The nanobody covered a helical face of a hemerythrin-like metal-binding protein from Nitrospirota, a surface on which charged side chains lie among hydrophobic ones.

Target sequence: MIQWDDSLSTGVKEIDDQHKEIIARINKLVSMTDKEKEVELDKTLRFLGGYVIDHFNHEEEYMIKYQYPEYDEHKGEHIKFLKSYSSLKKLFDSEGSSSLIINATEKQAVEWLVKHIQQIDKKMAFFLKSRMKKA

Starting nanobody: DVQLVESGGGVVQPGGSLRLSCVASGYDFIYLIVGWYRQAPGKEREKVAHISNIGRTDYADSAKGRFTISRDESKNTVYLQMNSLRPEDTAAYYCRADDRVEEVDYWGQGTLVTVSS

The two are predicted to dock like this:
């Protein structure tokens, strides 16, 4: 379970709001009971994936608008995550819900998100804040 | 893989309306970002509108106020409602889907819109 604190803040309100939404959806996934998973796991995974895709596209729009020099590297990190997530989702679709698949999905999402925010998104947001003030 | 089929084009008088449809198949629609593009003879293909996989829309200046993009998850379909059509809207209209997961773009075959008096 991920709890929001100031160490996760990028200082860009729209980005932080989207990160909070993604965290909430990851926390819902992590907190589901086995009974809830039987009924709602597929929908929960689809919505999480959809929100993550939308968020990454939104960050990339900002990076293009403000000419972020490390755009290609940052986009590359987004694509790596999406490919990993898609692979786990495909495995779930073909083999159904199992503790191993669910745990791998949760662990990868949690670990990747925290690292990405702290290391990559904050670097981007520092650049964006400078350019957004001048605009 | 992903297939996109456009429909709804035709010939219409200035001031008229058309609704274009783009049906996507072969992939999970919620992961697709879908847009409409157009190409008039002798011109480059240009964006008209797009809609994100969760419903956020964006329009070219030429389309704002006249065109509306929408999506229907139950039918795997994206619509472009075109109102107040002008002769300069005459073009082949193409549906494009951006699959971020597979890193590929898909294009439909196009549907022709002709606006003439």
């Amino acid at each position: 379970m991920i709890q929001w604190d100031d160490s996760l803040s990028t200082g860009v309100k729209e980005i932080d709001d989207q990160h909070k939404e993604i965290i909430a959806r990851i926390n819902k996934l992590v907190s589901m009971t086995d009974k809830e998973k039987e009924v709602e796991l597929d929908k929960t995974l689809r919505f999480l994936g959809g929100y993550v895709i939308d968020h990454f596209n939104h960050e990339e729009e900002y990076m293009i608008k403000y000419q972020y020099p490390e755009y290609d590297e940052h986009k590359g990190e987004h694509i790596k995550f999406l490919k990993s997530y898609s692979s786990l989702k495909k495995l779930f679709d073909s083999e159904g819900s199992s503790s191993l698949i669910i745990n791998a999905t949760e662990k990868q999402a949690v670990e990747w998100l925290v690292k990405h925010i702290q290391q990559i998104d904050k670097k981007m947001a520092f650049f964006l804040k400078s350019r957004m003030k001048k605009a | 893989d992903v297939q996109l089929v456009e429909s709804g084009g035709g010939v219409v008088q200035p001031g008229g309306s058309l609704r274009l449809s783009c049906v996507a198949s072969g992939y999970d629609f919620i992961y697709l970002i879908v847009g409409w593009y157009r190409q008039a003879p002798g011109k480059e293909r240009e964006k008209v509108a797009h809609i994100s996989n969760i419903g956020r829309t964006d329009y070219a200046d030429s389309a704002k106020g006249r065109f509306t993009i929408s999506r229907d998850e139950s039918k795997n379909t994206v619509y472009l409602q075109m109102n107040s059509l002008r002769p300069e809207d005459t073009a082949a209209y193409y549906c494009r889907a951006d699959d971020r997961v597979e890193e590929v773009d898909y294009w439909g075959q196009g549907t022709l819109v002709t606006v003439s008096s």

Residues are numbered sequentially along each chain, not by an antibody scheme. Every structure and outcome here was computed, and none was measured in a lab.

At the start, the binder's CDR1 lay along the target from Arg46 to Asn57, CDR2 gathered around target Asp54, and CDR3 reached target Glu60 and the stretch from Ile79 to Ser86. Each mutant was made from the best design so far and compared with it.

Tyr31Gly with Arg100His likely disfavored complex formation. In CDR1, Tyr31 had rested on target Gly49 and Ile53. In CDR3, Arg100 had formed a salt bridge with target Glu60, hydrogen-bonded to Asn57 and leaned on Leu82. The mutant could not be placed reliably, so neither change could be blamed alone.

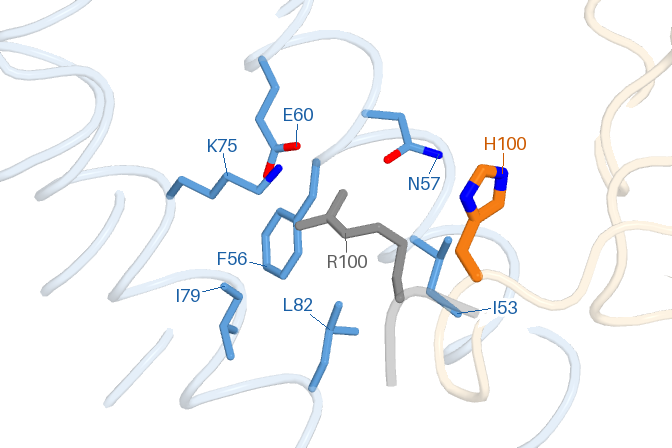
Arg100His near target Asn57, Glu60 and Leu82, with the old side chain gray, the new one orange and target residues blue. The close-ups each come from a single predicted structure, whose polar contacts are dashed; some don't hold up in repeat predictions, and the text doesn't count them.

As far as predicted binding went, Asn53Gln in CDR2 was neutral. Asparagine had hydrogen-bonded to the backbone of target Gly50 and touched Ile53, whereas the longer glutamine simply lay against both. Binder Ile33 also left target Asn57. Apparently the hydrogen bond was dispensable.

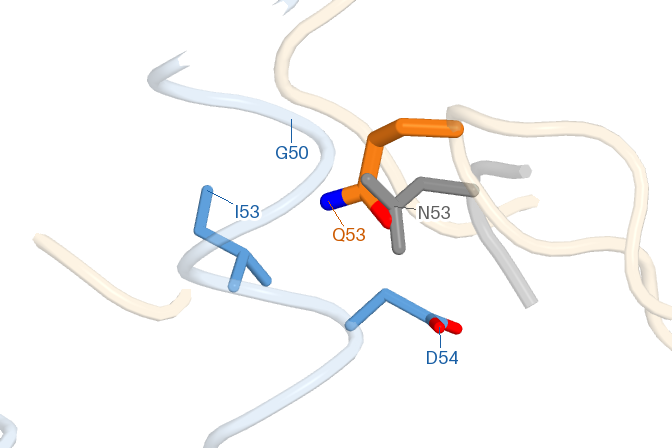
Asn53Gln beside target Gly50, Ile53 and Asp54.

When Tyr31Gly was paired with Arg56Lys, modeled binding held. Gly31 only grazed target Ile53, and Lys56 in CDR2 kept neither the arginine's salt bridge to target Asp54 nor its hold on His58. New hydrogen bonds from binder Asn53 and the Ile54 backbone to target Asp54 may have compensated. This tolerance of glycine cast suspicion on His100 in the earlier pair.

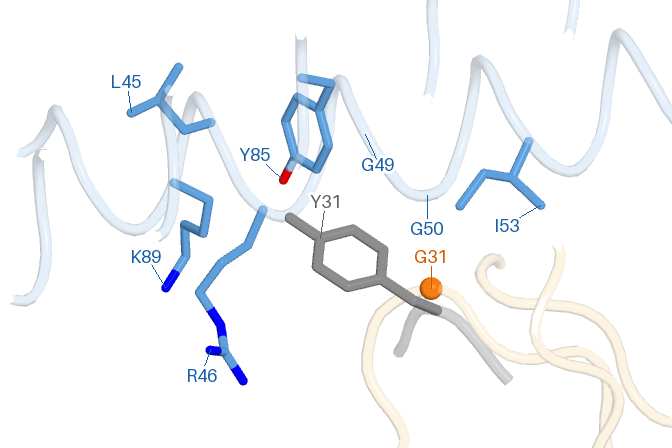
Tyr31Gly near target Gly49, Gly50 and Ile53.

The modeled complex suggested that Ile54Val did not change binding. Valine, shorter by one carbon, sat against target Tyr51 and Asp54 as isoleucine had, so this CDR2 contact did not seem to need the extra bulk.

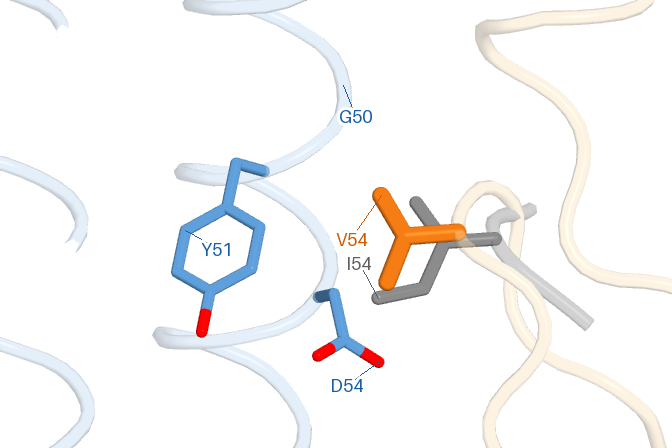
Ile54Val beside target Gly50, Tyr51 and Asp54.

For Arg100Pro with Glu102Val, both in CDR3, predicted binding was lower. Glu102 had only brushed target Lys90, while Arg100 had been well engaged. Proline cannot pair with target Glu60 and restricts the backbone, making it the likelier cause, but no dependable structure emerged to check this.

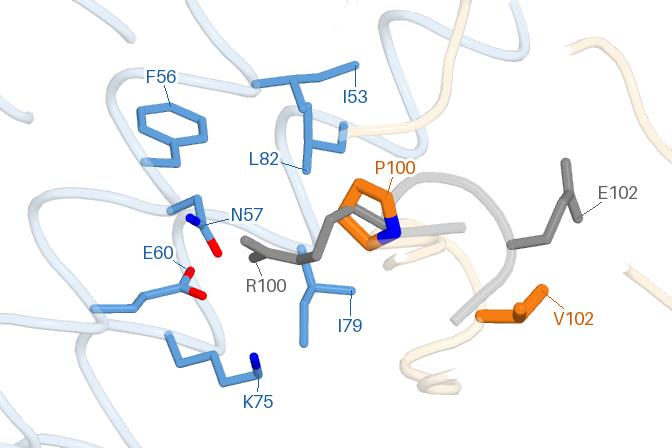
Arg100Pro and Glu102Val, with target Asn57, Glu60 and Leu82 among the residues drawn.

The Ile33Leu and Glu103Ser mutant was computed to bind about as favorably as the best design so far. Position 33 in CDR1 shifted from target Asn57 to Ile53, a natural partner for leucine. Ser103 in CDR3 gave up the glutamate's contact with target Ile79, at no evident net cost.

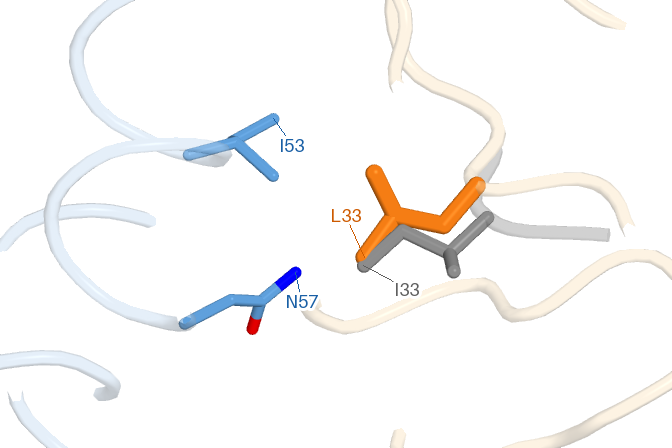
Ile33Leu beside target Ile53 and Asn57.

Arg100Tyr likely left complex formation unaffected. The ring settled among target Ile53, Phe56, Ile79 and Leu82, and a hydrogen bond to Glu60 replaced the salt bridge. Binder His50 also gained a hydrogen bond to target Glu61. Broader hydrophobic contact plausibly made up for the lost charge.

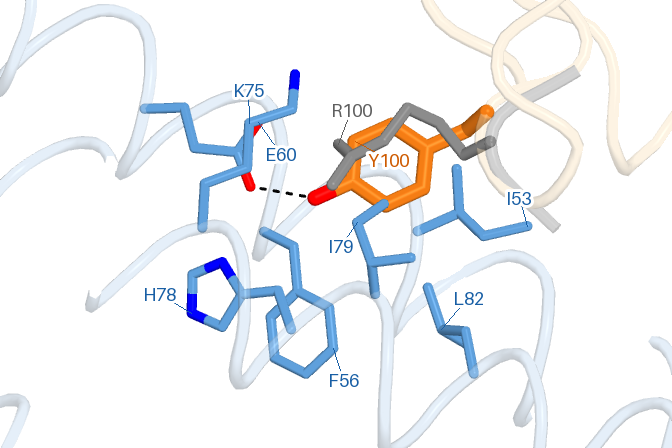
Arg100Tyr among target Ile53, Phe56, Glu60, Ile79 and Leu82.

Glu103Thr was neutral for predicted binding. Like serine, threonine made no lasting contact with the target, which suggested that the glutamate's contact with target Ile79 contributed little.

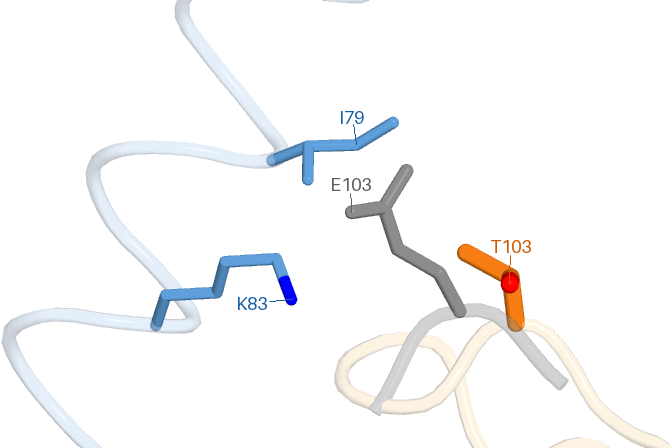
Glu103Thr near target Ile79 and Lys83.

With Arg56Gln and Arg100Leu together, modeled binding worsened sharply. The pair removed the salt bridges to both target Asp54 and Glu60, and no convincing arrangement of the complex remained. Each arginine had been replaceable before, but by residues that kept either a charge or a polar tip. Leucine has neither, and glutamine is uncharged, so the losses may have compounded.

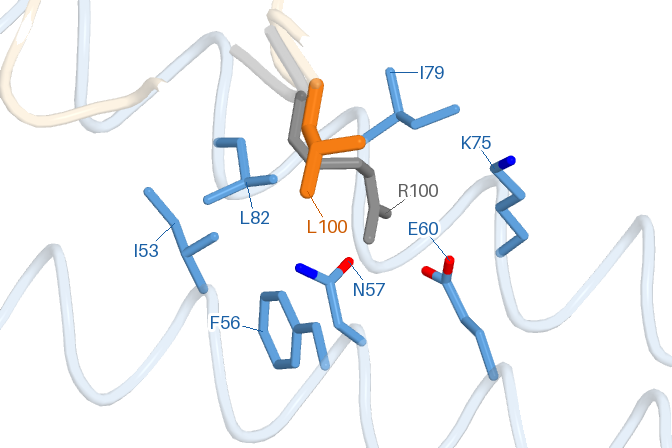
Arg100Leu near target Asn57, Glu60 and Leu82.

The model suggested that Asp28Phe loosened binding. This CDR1 aspartate had formed a salt bridge with target Arg46, which a phenyl ring cannot reproduce. The mutant's position was too uncertain to tell whether lost charge or added bulk mattered more.

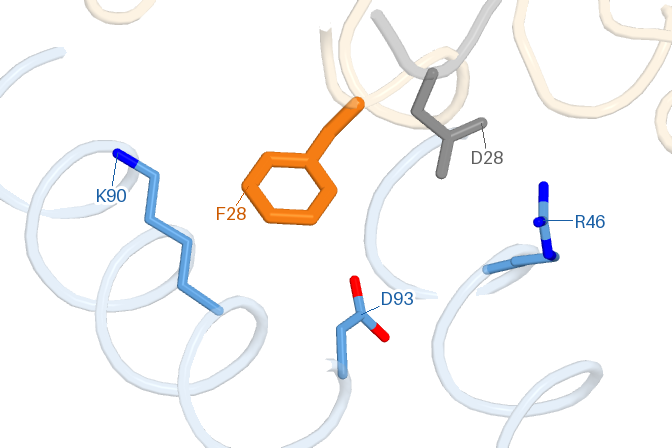
Asp28Phe near target Arg46, Lys90 and Asp93.

For Arg100Tyr with Val101Leu, computed binding was steady. Tyrosine took up the same hydrophobic site and again hydrogen-bonded to target Glu60. Position 101 moved from target Ser86 to Leu82, a chemically sensible match that brought no clear gain.

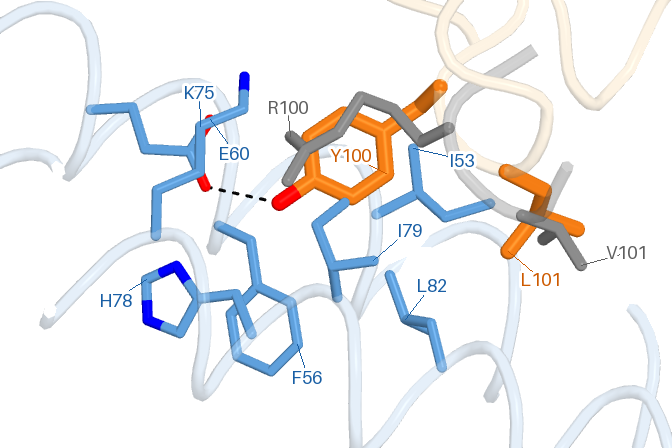
Arg100Tyr and Val101Leu, with target Phe56, Glu60 and Leu82 among the residues drawn.

The Tyr31Trp and Ser52Thr mutant was predicted to bind more favorably, and both changes were carried forward. Tryptophan kept the tyrosine's contacts with target Gly49 and Ile53, reached across to Tyr85, Ser86 and Lys89, and hydrogen-bonded to the Arg46 backbone. Thr52 in CDR2 preserved the serine's hydrogen bond to target Asp54 and also nestled against it. The larger ring seemed to bridge two helices, though either change could have contributed.

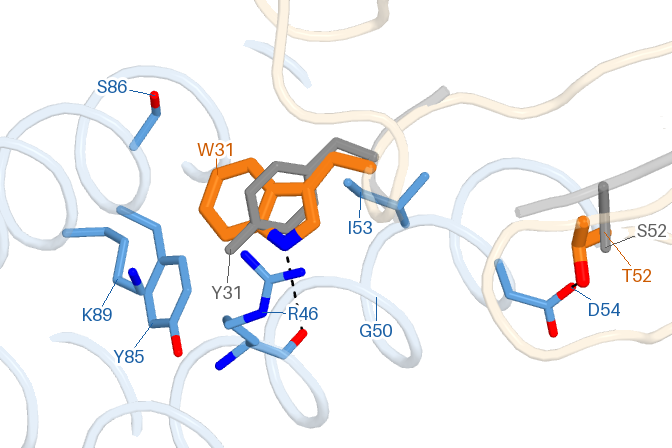
Tyr31Trp and Ser52Thr with target Arg46, Ile53, Asp54, Tyr85 and Lys89.

Ile54Leu with Arg56Lys likely had no real effect on complex formation. Leucine stayed on target Tyr51 but traded Asp54 for Phe47 and Gly50. Lysine this time kept the salt bridge to target Asp54, while losing His58. Binder Trp31 switched its hydrogen bond to target Ser86, so the interface appeared able to absorb conservative swaps.

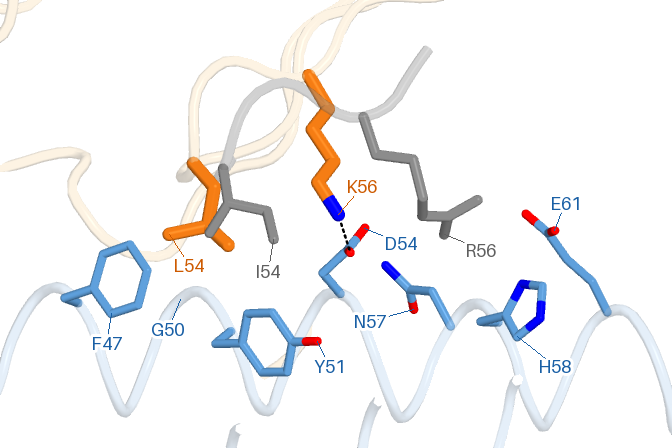
Ile54Leu and Arg56Lys along target Phe47, Tyr51, Asp54 and His58.

Trp31Gln was detrimental to predicted binding. Glutamine retained only target Ile53, giving up Gly49, Tyr85, Ser86, Lys89 and the backbone hydrogen bond. As a lone change, it showed that the tryptophan mattered in this design, probably because its broad ring spanned a gap that smaller residues could not.

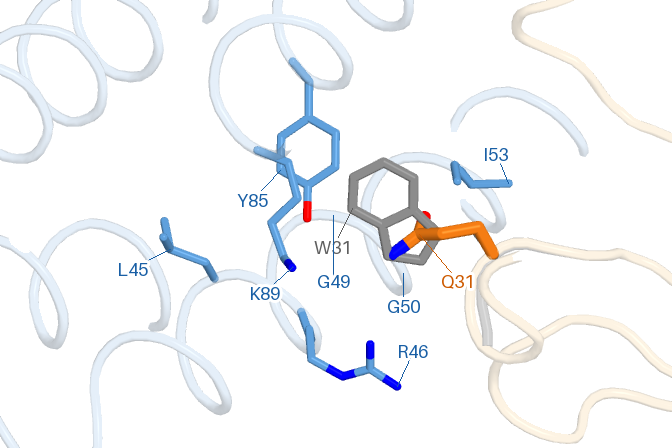
Trp31Gln near target Arg46, Ile53, Tyr85 and Lys89.

With Ile30Leu in CDR1, modeled binding held. Isoleucine had by now been only skimming target Arg46, whereas leucine pressed against Arg46 and Lys89. Binder Lys47 gained a salt bridge to target Glu61, but Trp31 and Asn53 lost their hydrogen bonds to the target backbone. The gains and losses may have canceled.

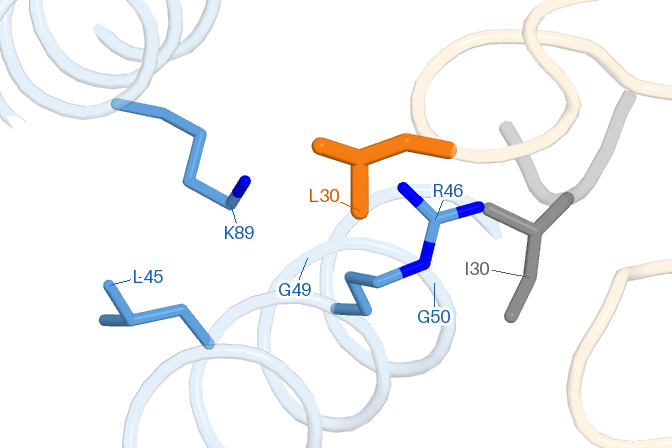
Ile30Leu near target Arg46 and Lys89.

The modeled complex suggested that Asp58Arg with Glu103Gln tightened binding, and both were kept. Asp58 in CDR2 had made no stable contact, but arginine formed a salt bridge with target Asp54 and hydrogen-bonded and stacked against His58. Gln103 stayed on target Ile79, losing a salt bridge that the glutamate had by then made with Lys83. Reversing a charge beside an acidic patch was the more persuasive explanation, although the changes were not separated.

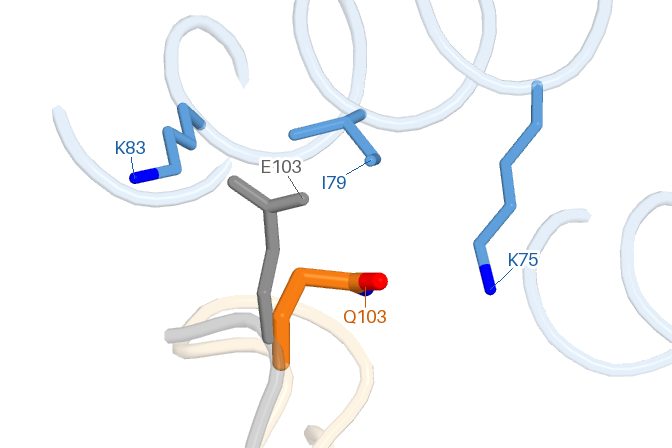
Glu103Gln near target Lys75, Ile79 and Lys83.

For Asn53Leu, predicted binding was higher, and this change was also carried forward. The asparagine had drifted to marginal contact with target Arg46 and Gly50, and leucine fitted against both. Elsewhere, binder framework Glu73 gained a salt bridge to target Arg46, and Gln103 a hydrogen bond to Lys75. Since glutamine had brought no gain in the earlier background, a nonpolar side chain may better suit the flat surface at this glycine.

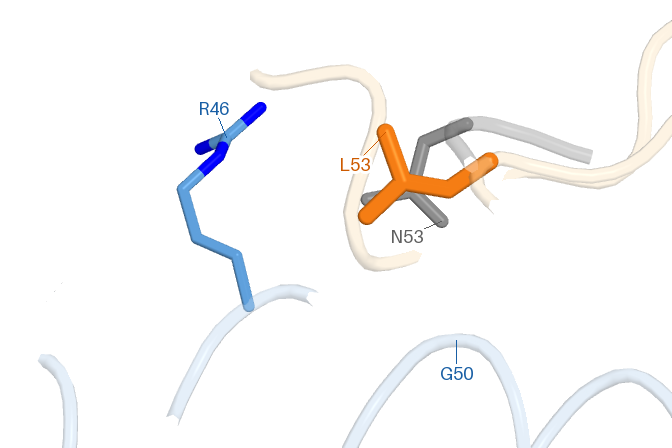
Asn53Leu beside target Arg46 and Gly50.

The Phe29Leu and Arg58Gly mutant was predicted to bind far less favorably. Phe29 in CDR1 had scarcely met target Arg46, and leucine made no persistent contact. Gly58 gave up the arginine's salt bridges to target Asp54 and Glu61 and its hold on His58, and binder Lys47 lost Glu61 too. Abandoning this acidic patch probably did most of the harm, though Phe29 may also have supported the shape of its loop.

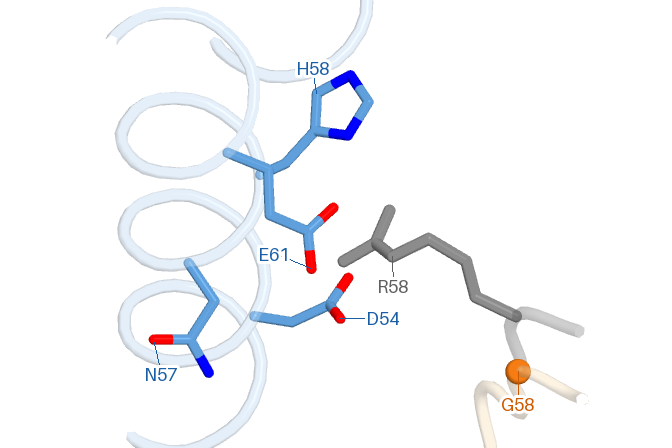
Arg58Gly near target Asp54, His58 and Glu61.

The best design overall carried Tyr31Trp, Ser52Thr, Asn53Leu, Asp58Arg and Glu103Gln. It was predicted to bind far better than the starting nanobody, with moderate confidence in the modeled interface.

Final nanobody: DVQLVESGGGVVQPGGSLRLSCVASGYDFIWLIVGWYRQAPGKEREKVAHITLIGRTRYADSAKGRFTISRDESKNTVYLQMNSLRPEDTAAYYCRADDRVEQVDYWGQGTLVTVSS

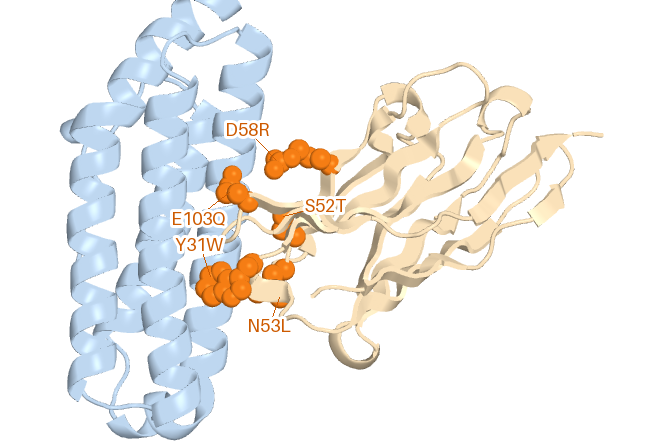
The whole final complex, with the target pale blue, the binder pale orange and side chains that differ from the start as orange spheres.

The predictions favored a binder that matched this surface in both charge and shape. Target Asp54, His58 and Glu61 called for positive charge, above all arginine at binder position 58, supported by arginine or lysine at 56 and framework Lys47. Target Arg46 suited acidic partners, namely binder Asp28 and Glu73. Between the helices, tryptophan at binder position 31 covered target Ile53, Tyr85 and Lys89. Leucine at 53 lay on target Gly50, with threonine at 52 and a branched aliphatic residue at 54 alongside. Position 100 accepted arginine or tyrosine, both long enough to offer target Glu60 a polar tip while touching hydrophobic neighbors. Binder positions 30, 33, 101 and 103 were more forgiving.

The predictions argued against phenylalanine at binder position 28 and against trading Trp31 for glutamine. They also disfavored glycine at 58 and histidine, proline or leucine at 100, although each of these was seen only alongside another change.